User: This site mixes exposed nonpolar side chains and backbone groups with charged residues, so a binder has to cover a greasy surface while satisfying its polar neighbours. How does a 94-residue minibinder approach that?

The target is a winged helix-turn-helix transcriptional regulator from Streptomycetaceae, possibly a single domain of it: MRIADDLQRQIESGKIPPGAKLPGELELSEAYRVSAGTVRRAVRELRERGLVATLAAKGTYVVDQAAE

The starting binder is: SFEAEFERLLEAYKKEPRLSALAFIFGLVLERGEEFRAKPEFKEKLREALAAVPGLSKAKQKQYLALFEKAAAVPAGDDAGKERLFRIFLRSPN

Modelled complex:
């Protein structure tokens, strides 16, 4: 399973709505049963796709795709 | 440095002007607002970049600039205020 693709589907469907905070690294690691490193790479992919933005020390948040 | 990071993020926005790229600049200004305010050139460069975006209305440009001014004014220790403004920005009105 491509974790980044799964999260993208949740973002696009509105399950994780614009402005919402993604589950934390530990929480995602437990949910997908992968290492923290694997989660970090998946989140980086979402960032590169323009789907999320990170606020330092606060977390990663969903960007509104419709506002583009 | 703030200037180097601001310039890097601004160039990325100019190259591919999408909300996620602008959001990274907004996050930087939230965290280092004093440095953004220290030189009016940073705001003017942002204004010029927004004015150059195809299809971005003048009303939207004004809304973004107003949010950036609010972001720069958030006190350094107000983590909840920073997060609140970041989430508002990401939902982007109109």
């Amino acid at each position: 399973m491509r974790i980044a693709d799964d999260l993208q589907r949740q973002i696009e469907s509105g399950k994780i709505p614009p402005g919402a905070k993604l589950p934390g690294e530990l929480e995602l690691s437990e949910a997908y049963r992968v290492s923290a490193g694997t989660v970090r790479r998946a989140v980086r992919e979402l960032r590169e796709r323009g789907l999320v933005a990170t606020l330092a020390a606060k977390g990663t948040y969903v960007v509104d795709q419709a506002a583009e | 440095s703030f200037e180097a990071e601001f310039e890097r993020l601004l160039e990325a926005y100019k190259k591919e002007p999408r909300l996620s790229a602008l959001a990274f600049i907004f996050g930087l200004v939230l965290e280092r607002g004093e440095e953004f305010r220290a030189k009016p050139e940073f705001k003017e460069k942002l204004r010029e970049a927004l004015a150059a975006v195809p299809g971005l209305s003048k009303a939207k440009q004004k809304q973004y600039l107003a949010l950036f001014e609010k972001a720069a004014a958030v006190p350094a220790g107000d983590d909840a205020g920073k997060e609140r403004l970041f989430r508002i920005f990401l939902r982007s009105p109109n």

Reply: All structures and outcomes here are computed predictions, not measurements. The binder lays helices 2 and 6 against the target's strands. Its F24, F86 and L90 together cover target A53, T54, L55 and Y61, while its E31 and D79 form salt bridges with target K58. This design is the current lead, and every substitution is made in the binder.

User: What do F24→Y and S92→L do together?

Reply: Predicted affinity falls. In helix 2, F24 touches target R47 and A53. Tyrosine keeps A53 but trades R47 for T54, hydrogen bonding to its backbone. Loop residue S92 grazes target A67, whereas leucine finds no lasting partner. Binder F86 also loses target A53 and T54, which may matter, but neither substitution can be blamed alone.

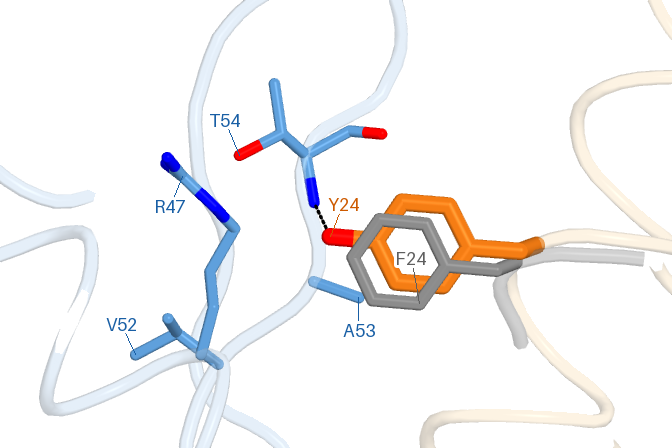
F24→Y beside target R47, A53 and T54, with the old side chain gray, the new one orange and target residues blue. The close-ups each come from a single predicted structure, whose polar contacts are dashed; the text counts only contacts that most of the models share.

User: How about L19→H with L90→V?

Reply: This candidate ranks higher and becomes the current lead. In helix 2, histidine keeps L19's contact with target V63 but loses those with E68. In helix 6, valine rests against target V63 instead of Y61 and preserves the backbone hydrogen bond to D64. The shorter side chain may fit better, though this pair cannot separate the contributions.

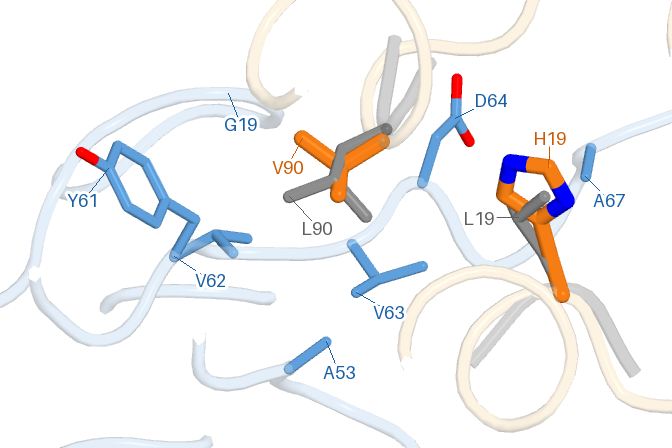
L90→V and L19→H with target Y61, V63, D64 and A67.

User: What happens with E31→W and F86→M?

Reply: They are predicted to weaken binding greatly. E31, in helix 2, touches target L55 and pairs with K58. Tryptophan gives up both for target A56 and A57. In helix 6, methionine reaches the same target residues as F86: A53, L55 and Y61. Losing the salt bridge, replacing a rigid ring with a flexible chain, or both could be responsible.

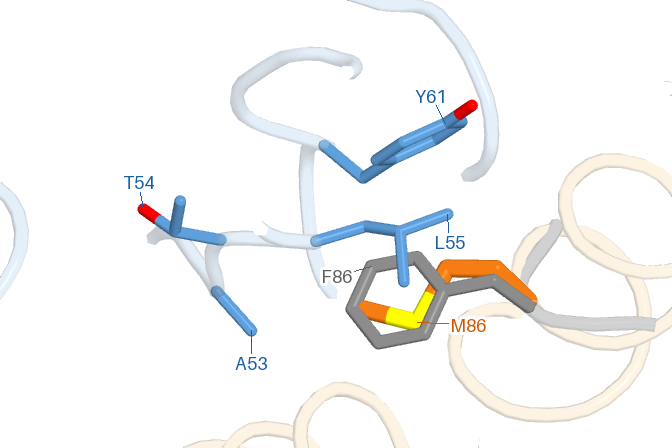
F86→M against target A53, T54, L55 and Y61.

User: And E83→D with V90→L?

Reply: The pair ranks lower than the current lead. Both sit in helix 6. Aspartate exchanges E83's contact with target K58 for a hydrogen bond to Y61, and leucine adds target G19 and Y61 to valine's contacts. Touching more of the target does not necessarily mean fitting it better.

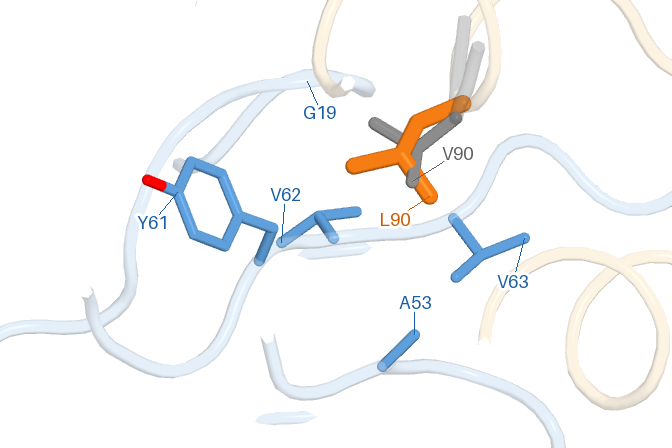
V90→L among target G19, Y61 and V63.

User: What does F24→D do?

Reply: Predicted affinity is about unchanged. Like tyrosine, aspartate loses target R47, keeps A53 and hydrogen bonds to the T54 backbone. An aromatic ring therefore seems dispensable here, and losing R47 is unlikely to explain the tyrosine candidate's result by itself. The current lead keeps F24.

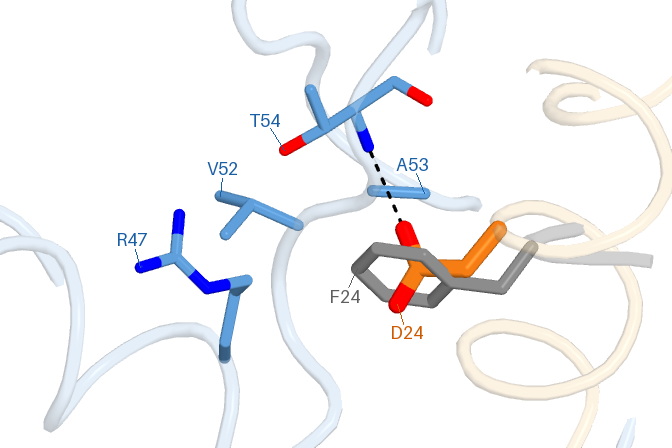
F24→D near target R47, V52, A53 and T54.

User: What about V90→K?

Reply: It is expected to hurt badly. Valine sits against target V63 and bonds through its backbone to D64, but with lysine the binder cannot be placed reliably, so its new contacts are unknown. Plausibly, a long charged side chain is costly to shield from water in this largely nonpolar spot.

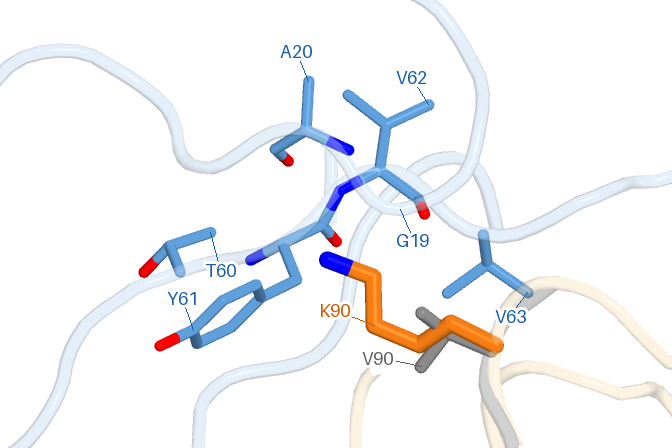
V90→K laid onto the earlier design's pose, near target G19, Y61 and V63.

User: And E48→K in the binder?

Reply: The ranking hardly moves. This helix 4 position has no persistent target contact with either charge, which probably explains the indifference. The substitution is not kept.

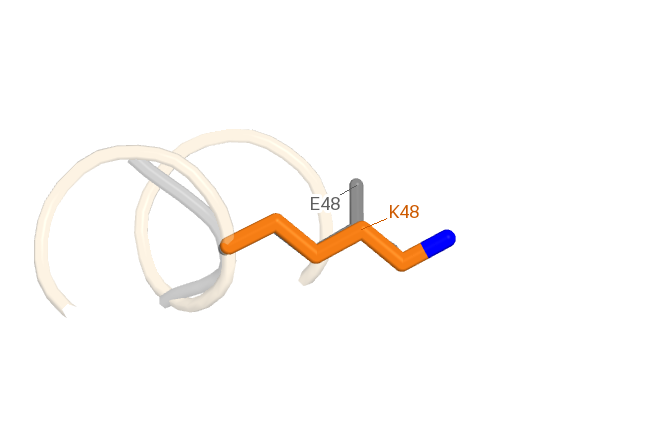
Binder E48→K, with no target residue near enough to draw.

User: How does D79→E fare?

Reply: Expected affinity stays about level, and D79 remains. Either acid at this helix 6 position lies against target K58 and forms a salt bridge, so the extra length seems tolerated. Binder E83 gains contact with target Y61, without evident benefit.

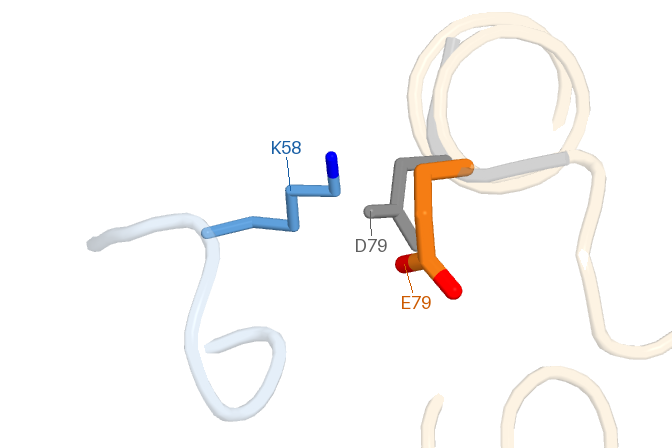
D79→E next to target K58.

User: What comes of E83→L with F86→Y?

Reply: Predicted affinity falls sharply. Leucine removes an acid from beside target K58 and touches Y61 instead. Tyrosine retains target L55 and Y61 but loses A53, while binder L30 and E31 both let go of target L55. The added hydroxyl may suit this nonpolar patch poorly, although the lost acid could also contribute.

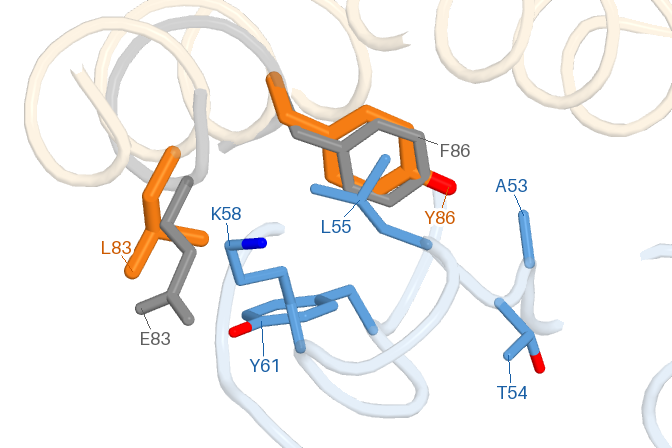
F86→Y and E83→L with target A53, L55, K58 and Y61.

User: What does S92→P do?

Reply: It is expected to enhance affinity and joins the current lead. Serine has no stable target partner in this background, whereas proline leans on target A67. Binder L56, F86 and R91 also gain contacts with target E68, T54 and D64, respectively. Proline restricts backbone motion, so it may hold this loop in a suitable shape.

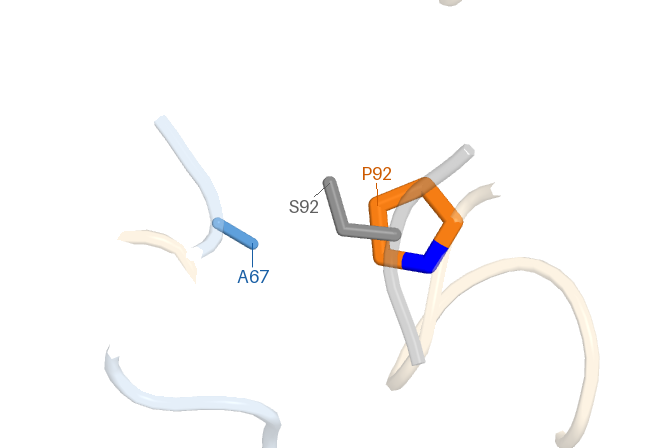
S92→P beside target A67.

User: How about K60→R with V90→R?

Reply: That candidate ranks far lower. Beforehand, K60 in helix 5 only brushes target E68, while V90 engages target V63 and D64. Afterwards there is no trustworthy arrangement to inspect. The resemblance to V90→K suggests that a long, positive side chain at 90 is the problem, though K60→R is not tested alone.

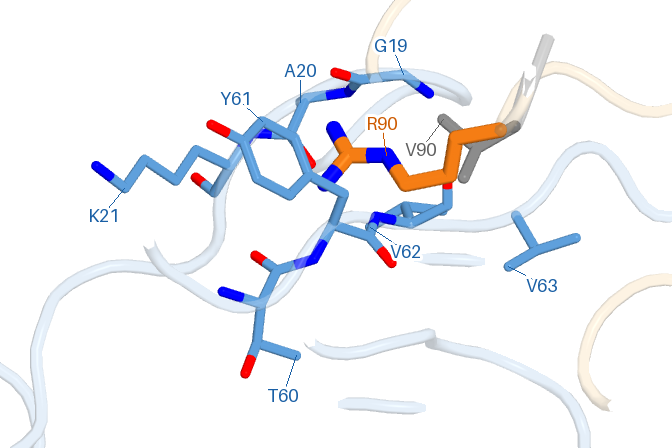
V90→R laid onto the earlier design's pose, near target G19, K21, Y61 and V63.

User: And E83→D by itself?

Reply: It is expected to reduce affinity. The shorter acid leaves target K58 for a salt bridge with K21 and a hydrogen bond to Y61. Those look attractive, but binder R87 now lies near the like-charged target K21, and binder F86 loses target T54. These indirect costs may outweigh the new bonds.

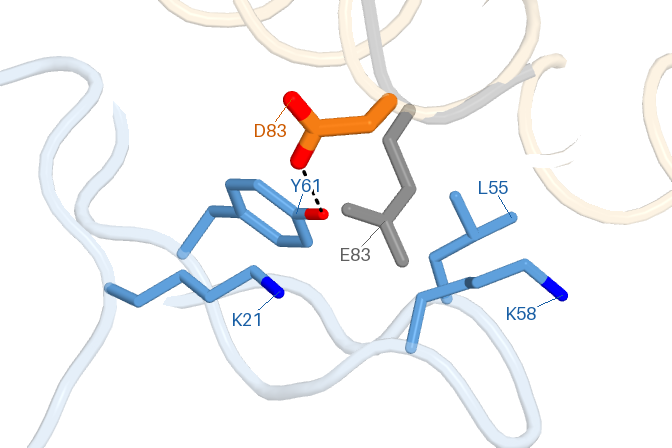
E83→D among target K21, L55, K58 and Y61.

User: What happens with F86→A?

Reply: Binding is predicted to weaken severely. Phenylalanine spans target A53, T54, L55 and Y61, while alanine reaches only Y61. Farther away, binder R18 loses its hydrogen bond to the target E48 backbone, and binder H19 loses target V63 and A67. The ring appears both to cover the strand surface and to seat the rest of the binder.

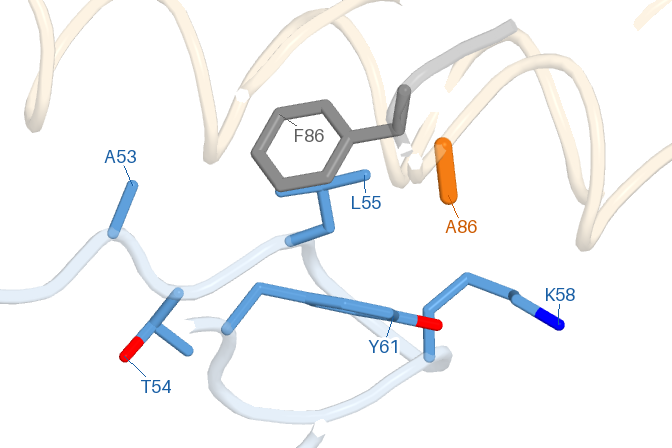
F86→A facing target A53, T54, L55 and Y61.

User: What about L56→Y?

Reply: It ranks about the same, so L56 stays. Leucine in this loop touches target E68, and tyrosine has no consistent contact, suggesting that this peripheral interaction contributes little.

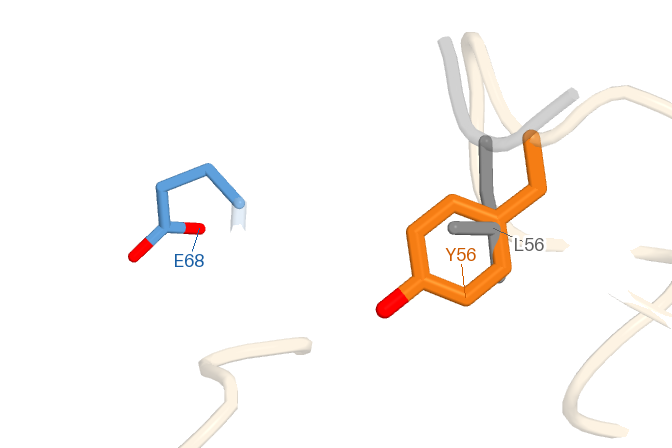
L56→Y near target E68.

User: How does R91→N fare?

Reply: Predicted affinity rises, making this the current lead. Asparagine preserves this loop position's contacts with target P18 and D64 and adds a hydrogen bond to the P18 backbone. Binder E83 also gains one to target Y61. Arginine bonds to P18 in the starting design too, so the advantage may be that a short amide does so with less flexibility to give up.

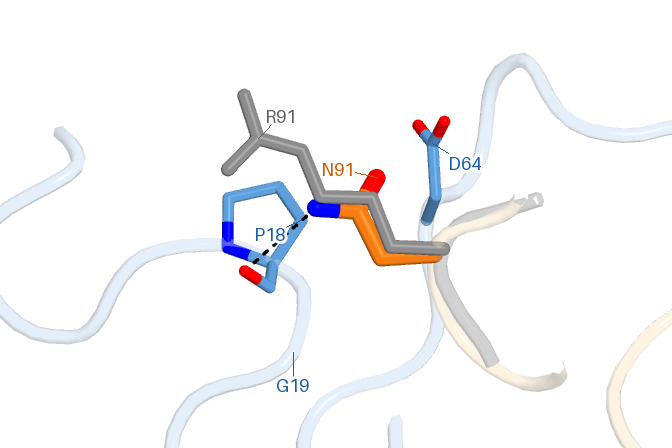
R91→N with target P18, G19 and D64.

User: And A51→M?

Reply: No real change in affinity is expected, and A51 is retained. Neither side chain holds a target contact from this helix 4 position. Binder V90 loses a contact with target Y61, at no apparent cost.

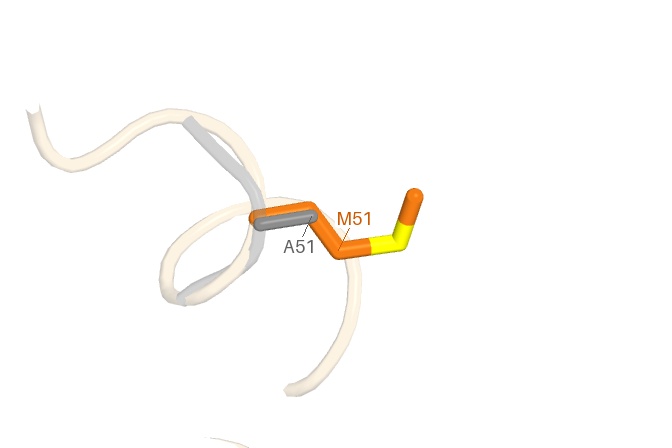
A51→M, with no target residue close enough to show.

User: What does V90→L do alone?

Reply: It is expected to hurt. Both side chains touch target Y61 and V63, and the backbone bond to D64 persists. However, binder N91 loses its hydrogen bond to target P18, and binder E83 its salt bridge with target K21. Leucine's extra bulk may displace its neighbours, which supports a role for valine in the earlier gain alongside L19→H.

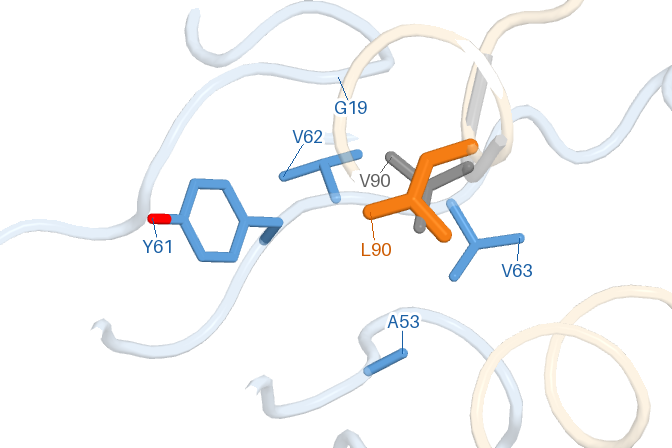
V90→L against target G19, Y61 and V63.

User: What about R87→T?

Reply: Predicted affinity holds roughly steady, and R87 stays. From helix 6, arginine touches target G19 and Y61, while threonine reaches only G19. That contact with Y61 seems expendable.

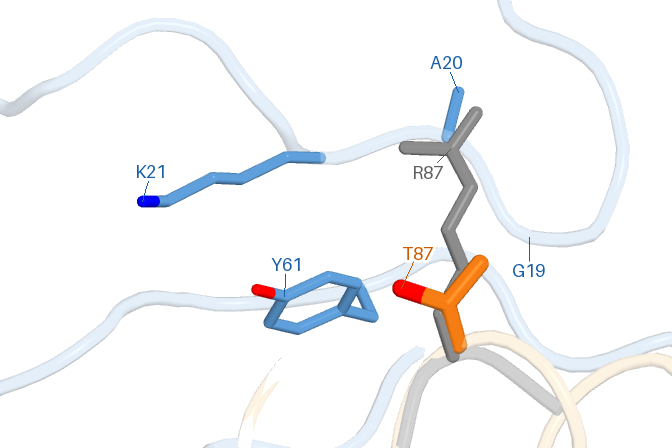
R87→T near target G19, K21 and Y61.

User: Which design is best overall?

Reply: The design carrying L19→H, L90→V, R91→N and S92→P ranks far above the start, with a confidently predicted interface: SFEAEFERLLEAYKKEPRHSALAFIFGLVLERGEEFRAKPEFKEKLREALAAVPGLSKAKQKQYLALFEKAAAVPAGDDAGKERLFRIFVNPPN

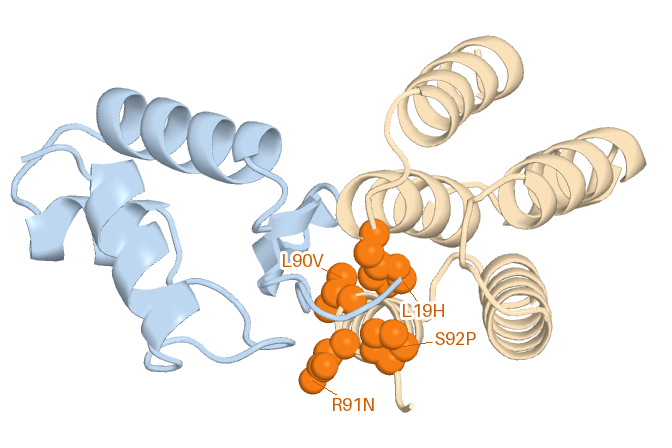
The whole final complex, with the target pale blue, the binder pale orange and side chains that differ from the start as orange spheres.

User: So what does this target want from a binder?

Reply: The predictions favor a closely fitted nonpolar centre on helix 6. That means phenylalanine at binder position 86 across target A53, T54, L55 and Y61, and compact valine at 90 against target Y61 and V63, its backbone bonded to D64. In the following loop, they favor asparagine at 91 to bond with the target P18 backbone and proline at 92 against target A67.

The best design also surrounds target K58 with acids at binder positions 31, 79 and 83. Either acid serves at 79, glutamate is preferred at 83, and the role of 31 is not isolated. Binder positions 24, 48, 51, 56 and 87 each tolerate the single substitution tried.

The predictions argue against shrinking F86 to alanine, shortening E83, or putting leucine or a long positive side chain at 90. Methionine and tyrosine at 86 also warrant caution, though each appears only alongside another substitution.